Nanobody variants against a Toprim domain-containing protein

The target is a Toprim domain-containing protein from Bacillales.

Target sequence: MTVEKCIIVEGRSDMLKLAPIISEDVQIVCTNGTISEDALLELIEPYEECKLYTFFDADKSGERLRNLTKRIYSEAVHLLIPRTYIEVANVPSKVLAQRLREARFSVHKRYLV

Starting nanobody: EVQLLESGGGLVQPGGSLRLSCAASGFTFSEDLMYWVRQAPGKGPEWVSTISDSGKVKYYADSVKGRFTISRDNSKNTLYLQMNSLRAEDTAVYYCAKDDDEDGNLDSDYRGQGTLVTVSS

Every structure and outcome here is a computed prediction, with no experiment to confirm it.

The first variant changes serine 54 to aspartate in the nanobody's CDR2 (numbering runs sequentially along each chain). Ser54 has no assignable partner, because the starting design cannot be placed reliably on the target. The variant is a poorer predicted binder, and its placement is also too uncertain to show why.

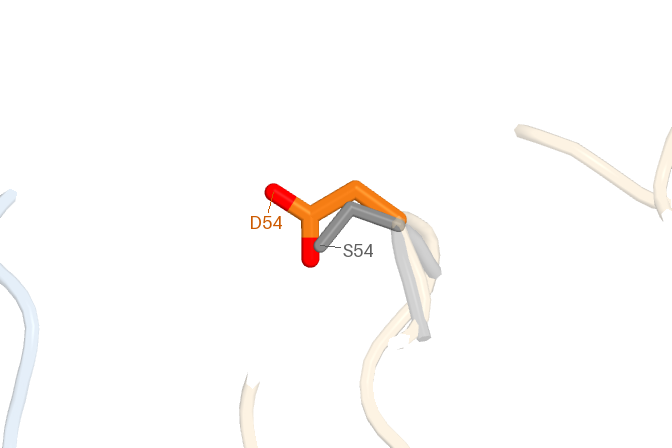
Serine 54 (gray) to aspartate (orange), with the old binder overlaid on the new pose and no target residue (otherwise blue) near enough to draw. Only one of the repeated predictions is pictured each time, with dashes for its possible hydrogen bonds; the discussion ignores those that don't recur across predictions.

Tyrosine 59 to valine replaces another CDR2 residue with undefined contacts. It comes out behind the start, trading an aromatic ring for a short branched group without settling on a site.

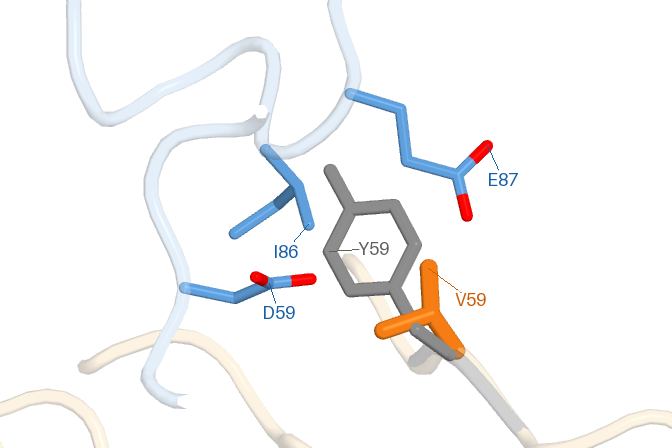
Tyrosine 59 to valine, overlaid on the new pose near target Asp59, Ile86 and Glu87.

Tyrosine 59 to histidine keeps a ring at that position. This too is a poorer predicted binder, with no dependable contacts to interpret.

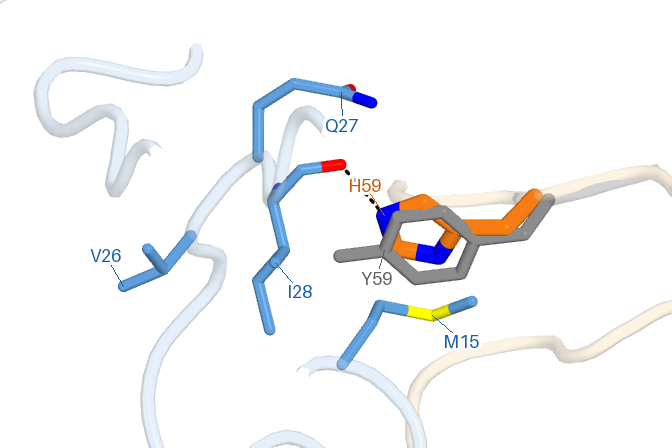
Tyrosine 59 to histidine, beside target Met15, Val26, Gln27 and Ile28.

In CDR1, aspartate 32 to serine removes a charge whose partners are unknown. The prediction puts it behind the start and leaves its position unresolved.

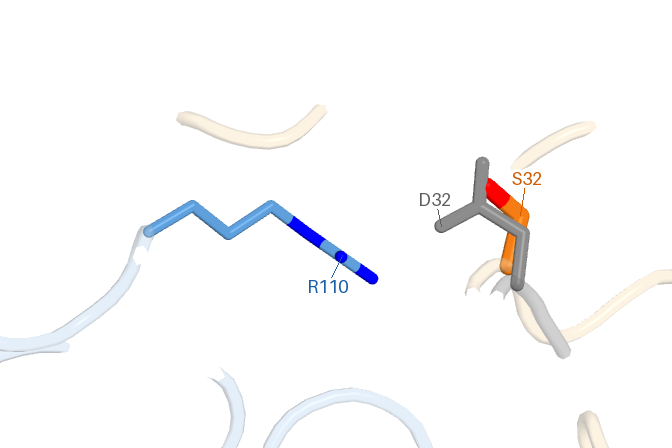
Aspartate 32 to serine, beside target Arg110.

The next variant pairs leucine 33 to lysine in CDR1 with threonine 50 to phenylalanine in CDR2, neither with established contacts. It is a poorer predicted binder. Without a reliable complex, the added charge and bulk cannot be judged separately.

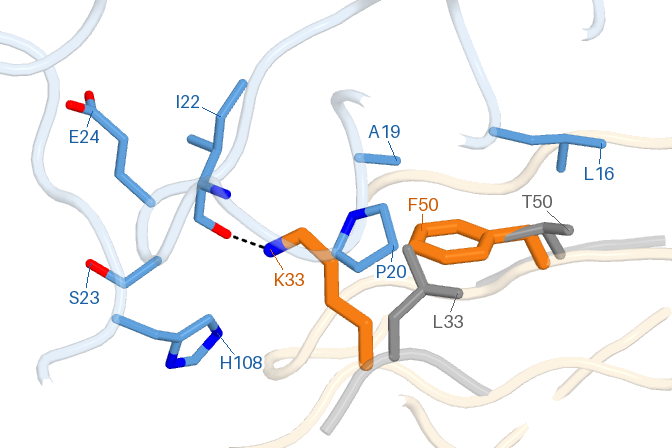
Leucine 33 to lysine and threonine 50 to phenylalanine, near target Leu16, Ala19 and Pro20.

Serine 54 to histidine and tyrosine 59 to glutamine revisit two unplaced CDR2 residues. Together they trail the start, and the modelled complex remains too doubtful to explain it.

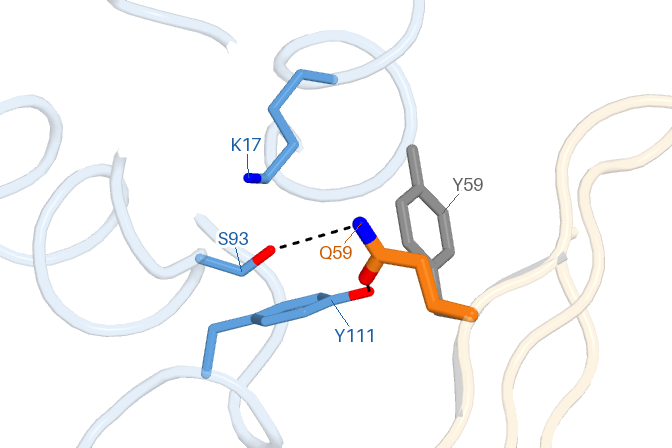
Tyrosine 59 to glutamine, overlaid on the new pose near target Lys17, Ser93 and Tyr111.

Tyrosine 59 to leucine keeps hydrophobic bulk without the ring. It comes out behind, again with no clear placement, so the start remains the running best.

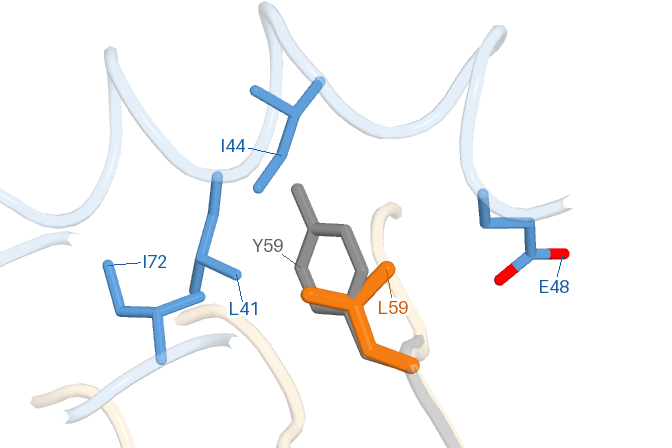
Tyrosine 59 to leucine, overlaid on the new pose near target Leu41, Ile44, Glu48 and Ile72.

In CDR3, glutamate 102 to proline replaces a flexible acid with no assignable contacts. This is a better predicted binder and becomes the running best. The nanobody now has a credible placement, with Pro102 against target Pro20 and Tyr111. Proline probably stiffens the loop and suits those rings better than a charge does.

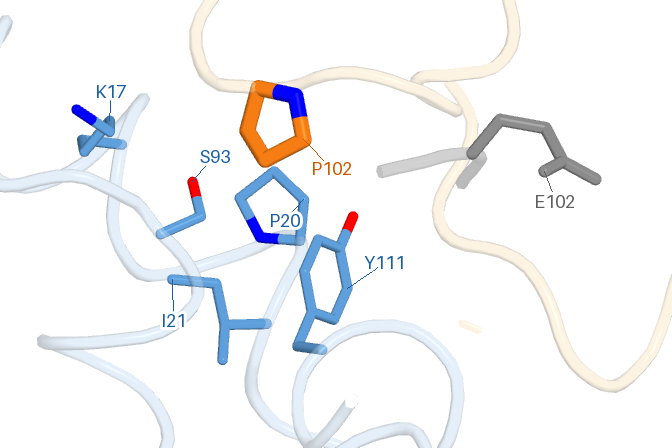
Glutamate 102 to proline, overlaid on the new pose near target Lys17, Pro20, Ser93 and Tyr111.

Aspartate 32 to tyrosine replaces a residue that now forms a salt bridge with target Arg110. The prediction is about level, and the substitution is not kept. Tyr32 lies against Arg110, which also gains a hydrogen bond from the backbone of binder Glu31, plausibly offsetting the lost charge pair.

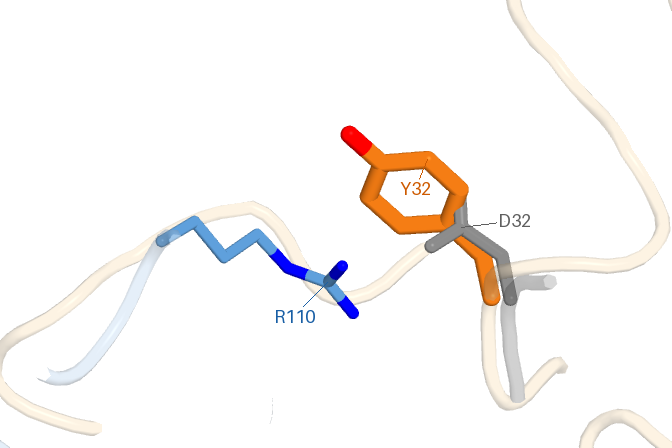
Aspartate 32 to tyrosine, beside target Arg110.

Aspartate 103 to asparagine alters a CDR3 residue that forms a salt bridge with target Lys17, rests against target Pro92 and Ser93, and hydrogen bonds to that serine's backbone and side chain. The variant is a poorer predicted binder and loses its defined placement. Since asparagine has nearly the same shape, the negative charge is probably what matters.

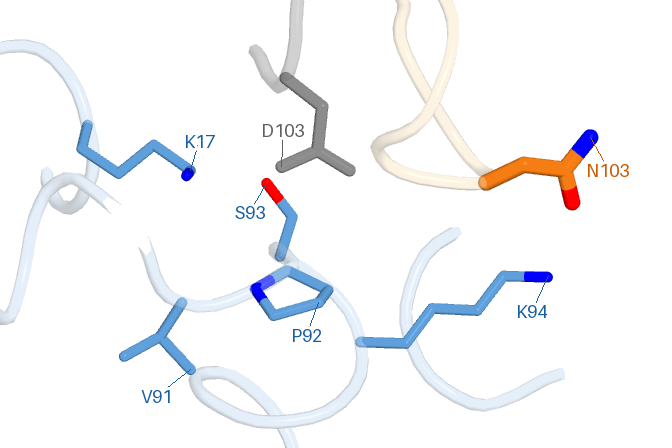
Aspartate 103 to asparagine, overlaid on the earlier pose near target Lys17, Pro92 and Ser93.

Valine 57 to phenylalanine enlarges a CDR2 side chain that sits against target Asp25 and Gln27. It falls far behind in the prediction. No trustworthy complex remains, perhaps because the ring cannot fit where valine does.

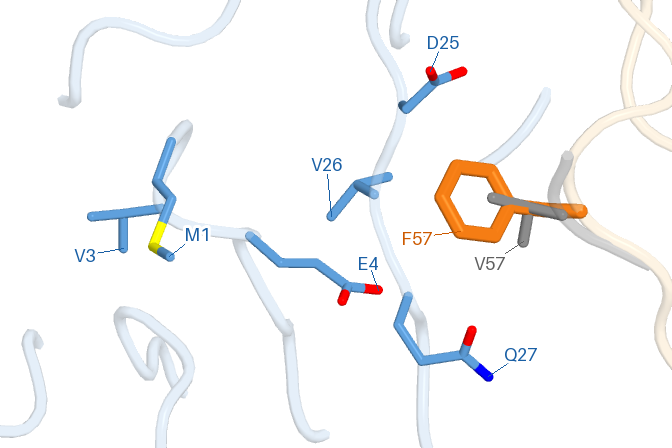
Valine 57 to phenylalanine, near target Asp25, Val26 and Gln27.

Tyrosine 59 to tryptophan comes with aspartate 99 to glycine in CDR3. Tyr59 touches target Met15 and Ile28 and hydrogen bonds to the target backbone at Val26 and Ile28, while Asp99 touches target Pro20. The pair roughly ties with the running best and is not kept.

Trp59 retains the Met15 and Ile28 contacts and reaches target Ala19, but lacks the Val26 bond. Gly99 makes no lasting contact. Binder Asp100 gains a salt bridge to target Arg110, while binder Asp103 lets go of target Pro92 and Ser93, so gains and losses may cancel.

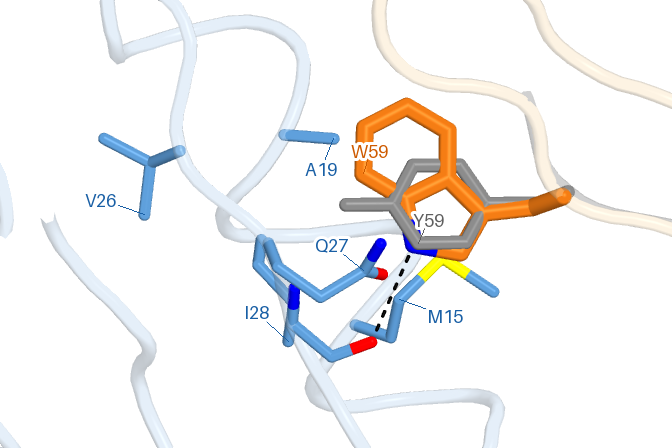
Tyrosine 59 to tryptophan, near target Met15, Ala19, Val26 and Ile28.

Leucine 33 to tryptophan is combined with tyrosine 59 to isoleucine. Leu33 rests on the target's helical Ala19 and Pro20, and Tyr59 spans target Met15 and the strand at Ile28. The result is a much poorer predicted binder that cannot be placed reliably. Crowding at 33, loss of the ring at 59, or both could be responsible.

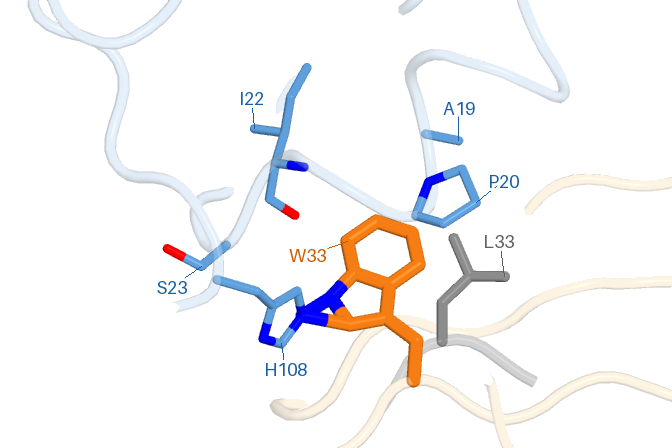
Leucine 33 to tryptophan, near target Ala19, Pro20 and His108.

Tyrosine 59 to valine returns, now with Pro102 present and the tyrosine contacting target Met15, Val26 and Ile28. It comes out far behind, with no settled complex. Valine is probably too short to cover that surface, and it has no side-chain group to hydrogen bond with the target backbone.

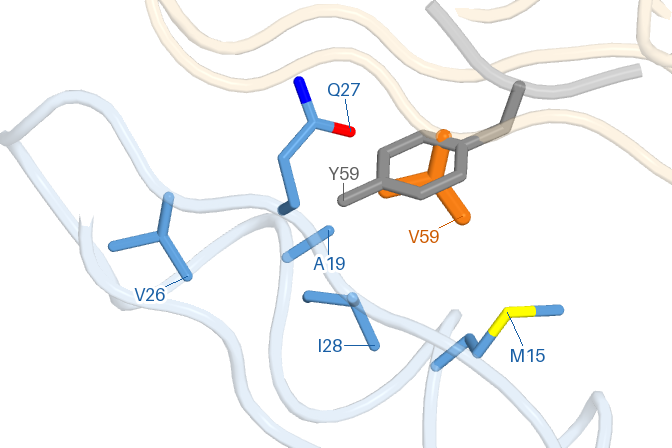
Tyrosine 59 to valine, near target Met15, Val26 and Ile28.

Aspartate 32 to tyrosine and aspartate 99 to valine replace the acids that meet target Arg110 and Pro20, respectively. The pair comes out ahead, and both substitutions join the running best. Tyr32 lies on Arg110 and Val99 on Pro20. Binder Glu31 again bonds to Arg110 through its backbone, binder Asp53 gains a hydrogen bond to target His108, and binder Pro102 leaves Pro20. Because Tyr32 alone changes little, the gain likely comes from valine, at least alongside that tyrosine, offering proline a nonpolar neighbor.

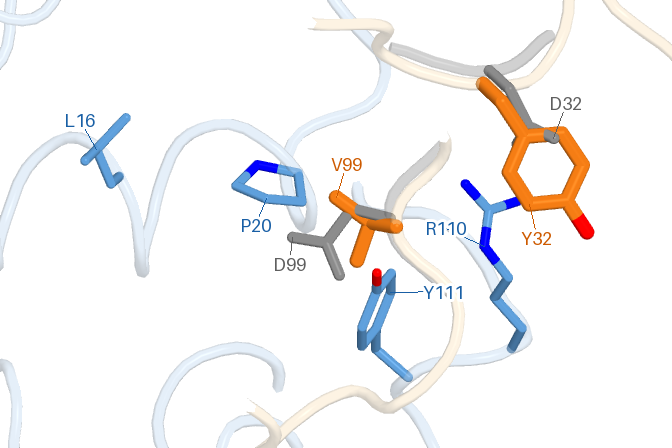
Aspartate 99 to valine and aspartate 32 to tyrosine, near target Leu16, Pro20, Arg110 and Tyr111.

Serine 52 to asparagine lengthens a CDR2 residue that only grazes target Asp25. This is a much better predicted binder and becomes the running best. Asn52 hydrogen bonds to Asp25, suggesting that its amide reaches a partner the shorter hydroxyl cannot.

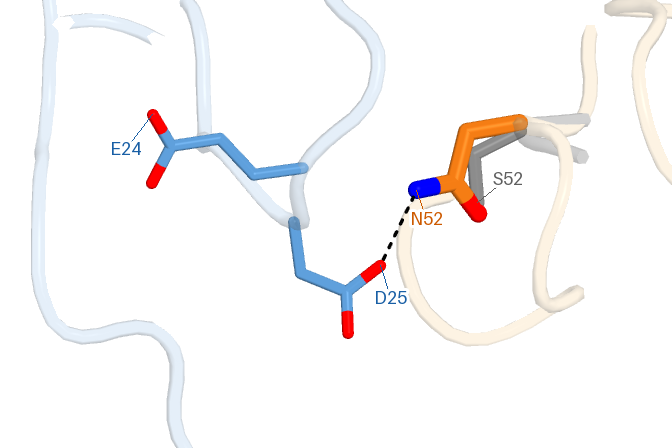
Serine 52 to asparagine, beside target Glu24 and Asp25.

Next door, aspartate 53 to serine shortens the residue bonded to target His108. The prediction places it behind the running best. Ser53 only brushes target Ser23 and His108, so the lost hydrogen bond is the likely cost.

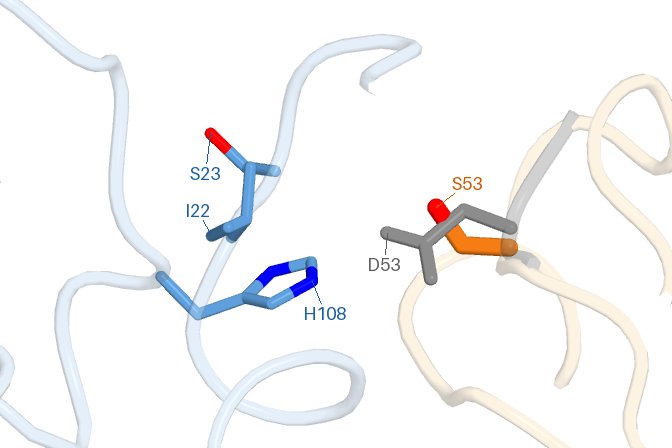
Aspartate 53 to serine, near target Ile22, Ser23 and His108.

Aspartate 53 to proline and tyrosine 59 to glycine replace both the partner of target His108 and the ring on target Met15 and Ile28. The variant is a far poorer predicted binder, with no dependable placement. Neither new residue offers side-chain hydrogen bonds and both may disturb the backbone, but their effects cannot be separated.

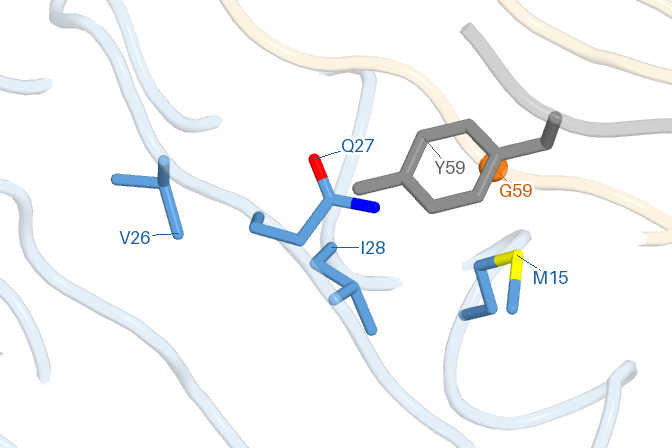
Tyrosine 59 to glycine, near target Met15, Val26, Gln27 and Ile28.

The best design overall carries aspartate 32 to tyrosine, serine 52 to asparagine, aspartate 99 to valine and glutamate 102 to proline. It is a far better predicted binder than the start, with a confidently modelled interface.

Final nanobody: EVQLLESGGGLVQPGGSLRLSCAASGFTFSEYLMYWVRQAPGKGPEWVSTINDSGKVKYYADSVKGRFTISRDNSKNTLYLQMNSLRAEDTAVYYCAKVDDPDGNLDSDYRGQGTLVTVSS

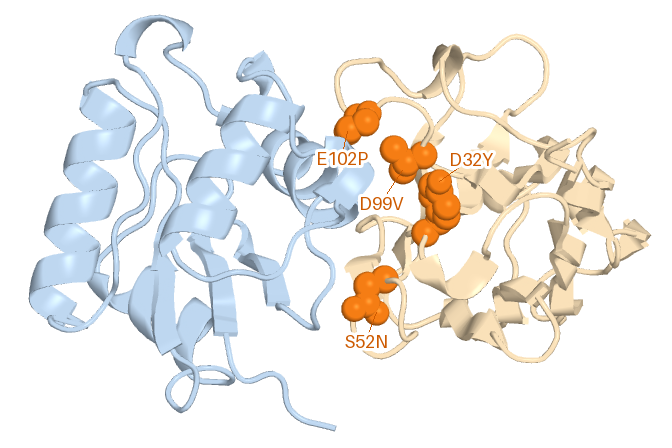
The final complex, with the target pale blue, the binder pale orange and the substituted side chains as orange spheres.

Against this target, the predictions favor nonpolar cover for the helical surface around its Pro20. Binder Leu33, Val99 and Pro102 all touch that residue in the final model, while framework Trp47 lies on target Arg12, Met15 and Leu16. Binder position 59 favors a large aromatic that can hydrogen bond to the backbone of target Ile28: tyrosine, or possibly tryptophan, which appears only in a paired variant.

Around that patch, the predictions favor matched polar partners. Target Asp25 takes hydrogen bonds from binder Asn52 and Ser54 and a salt bridge from binder Lys56. Target His108 and Lys17 pair with binder Asp53 and Asp103, respectively, while target Arg110 accepts either aspartate or tyrosine at binder position 32.

On the binder, the predictions argue against shrinking Tyr59, putting a bulky ring at 57, shortening Asp53, neutralizing Asp103, or leaving acids at 99 and 102, where they face the target's nonpolar patch.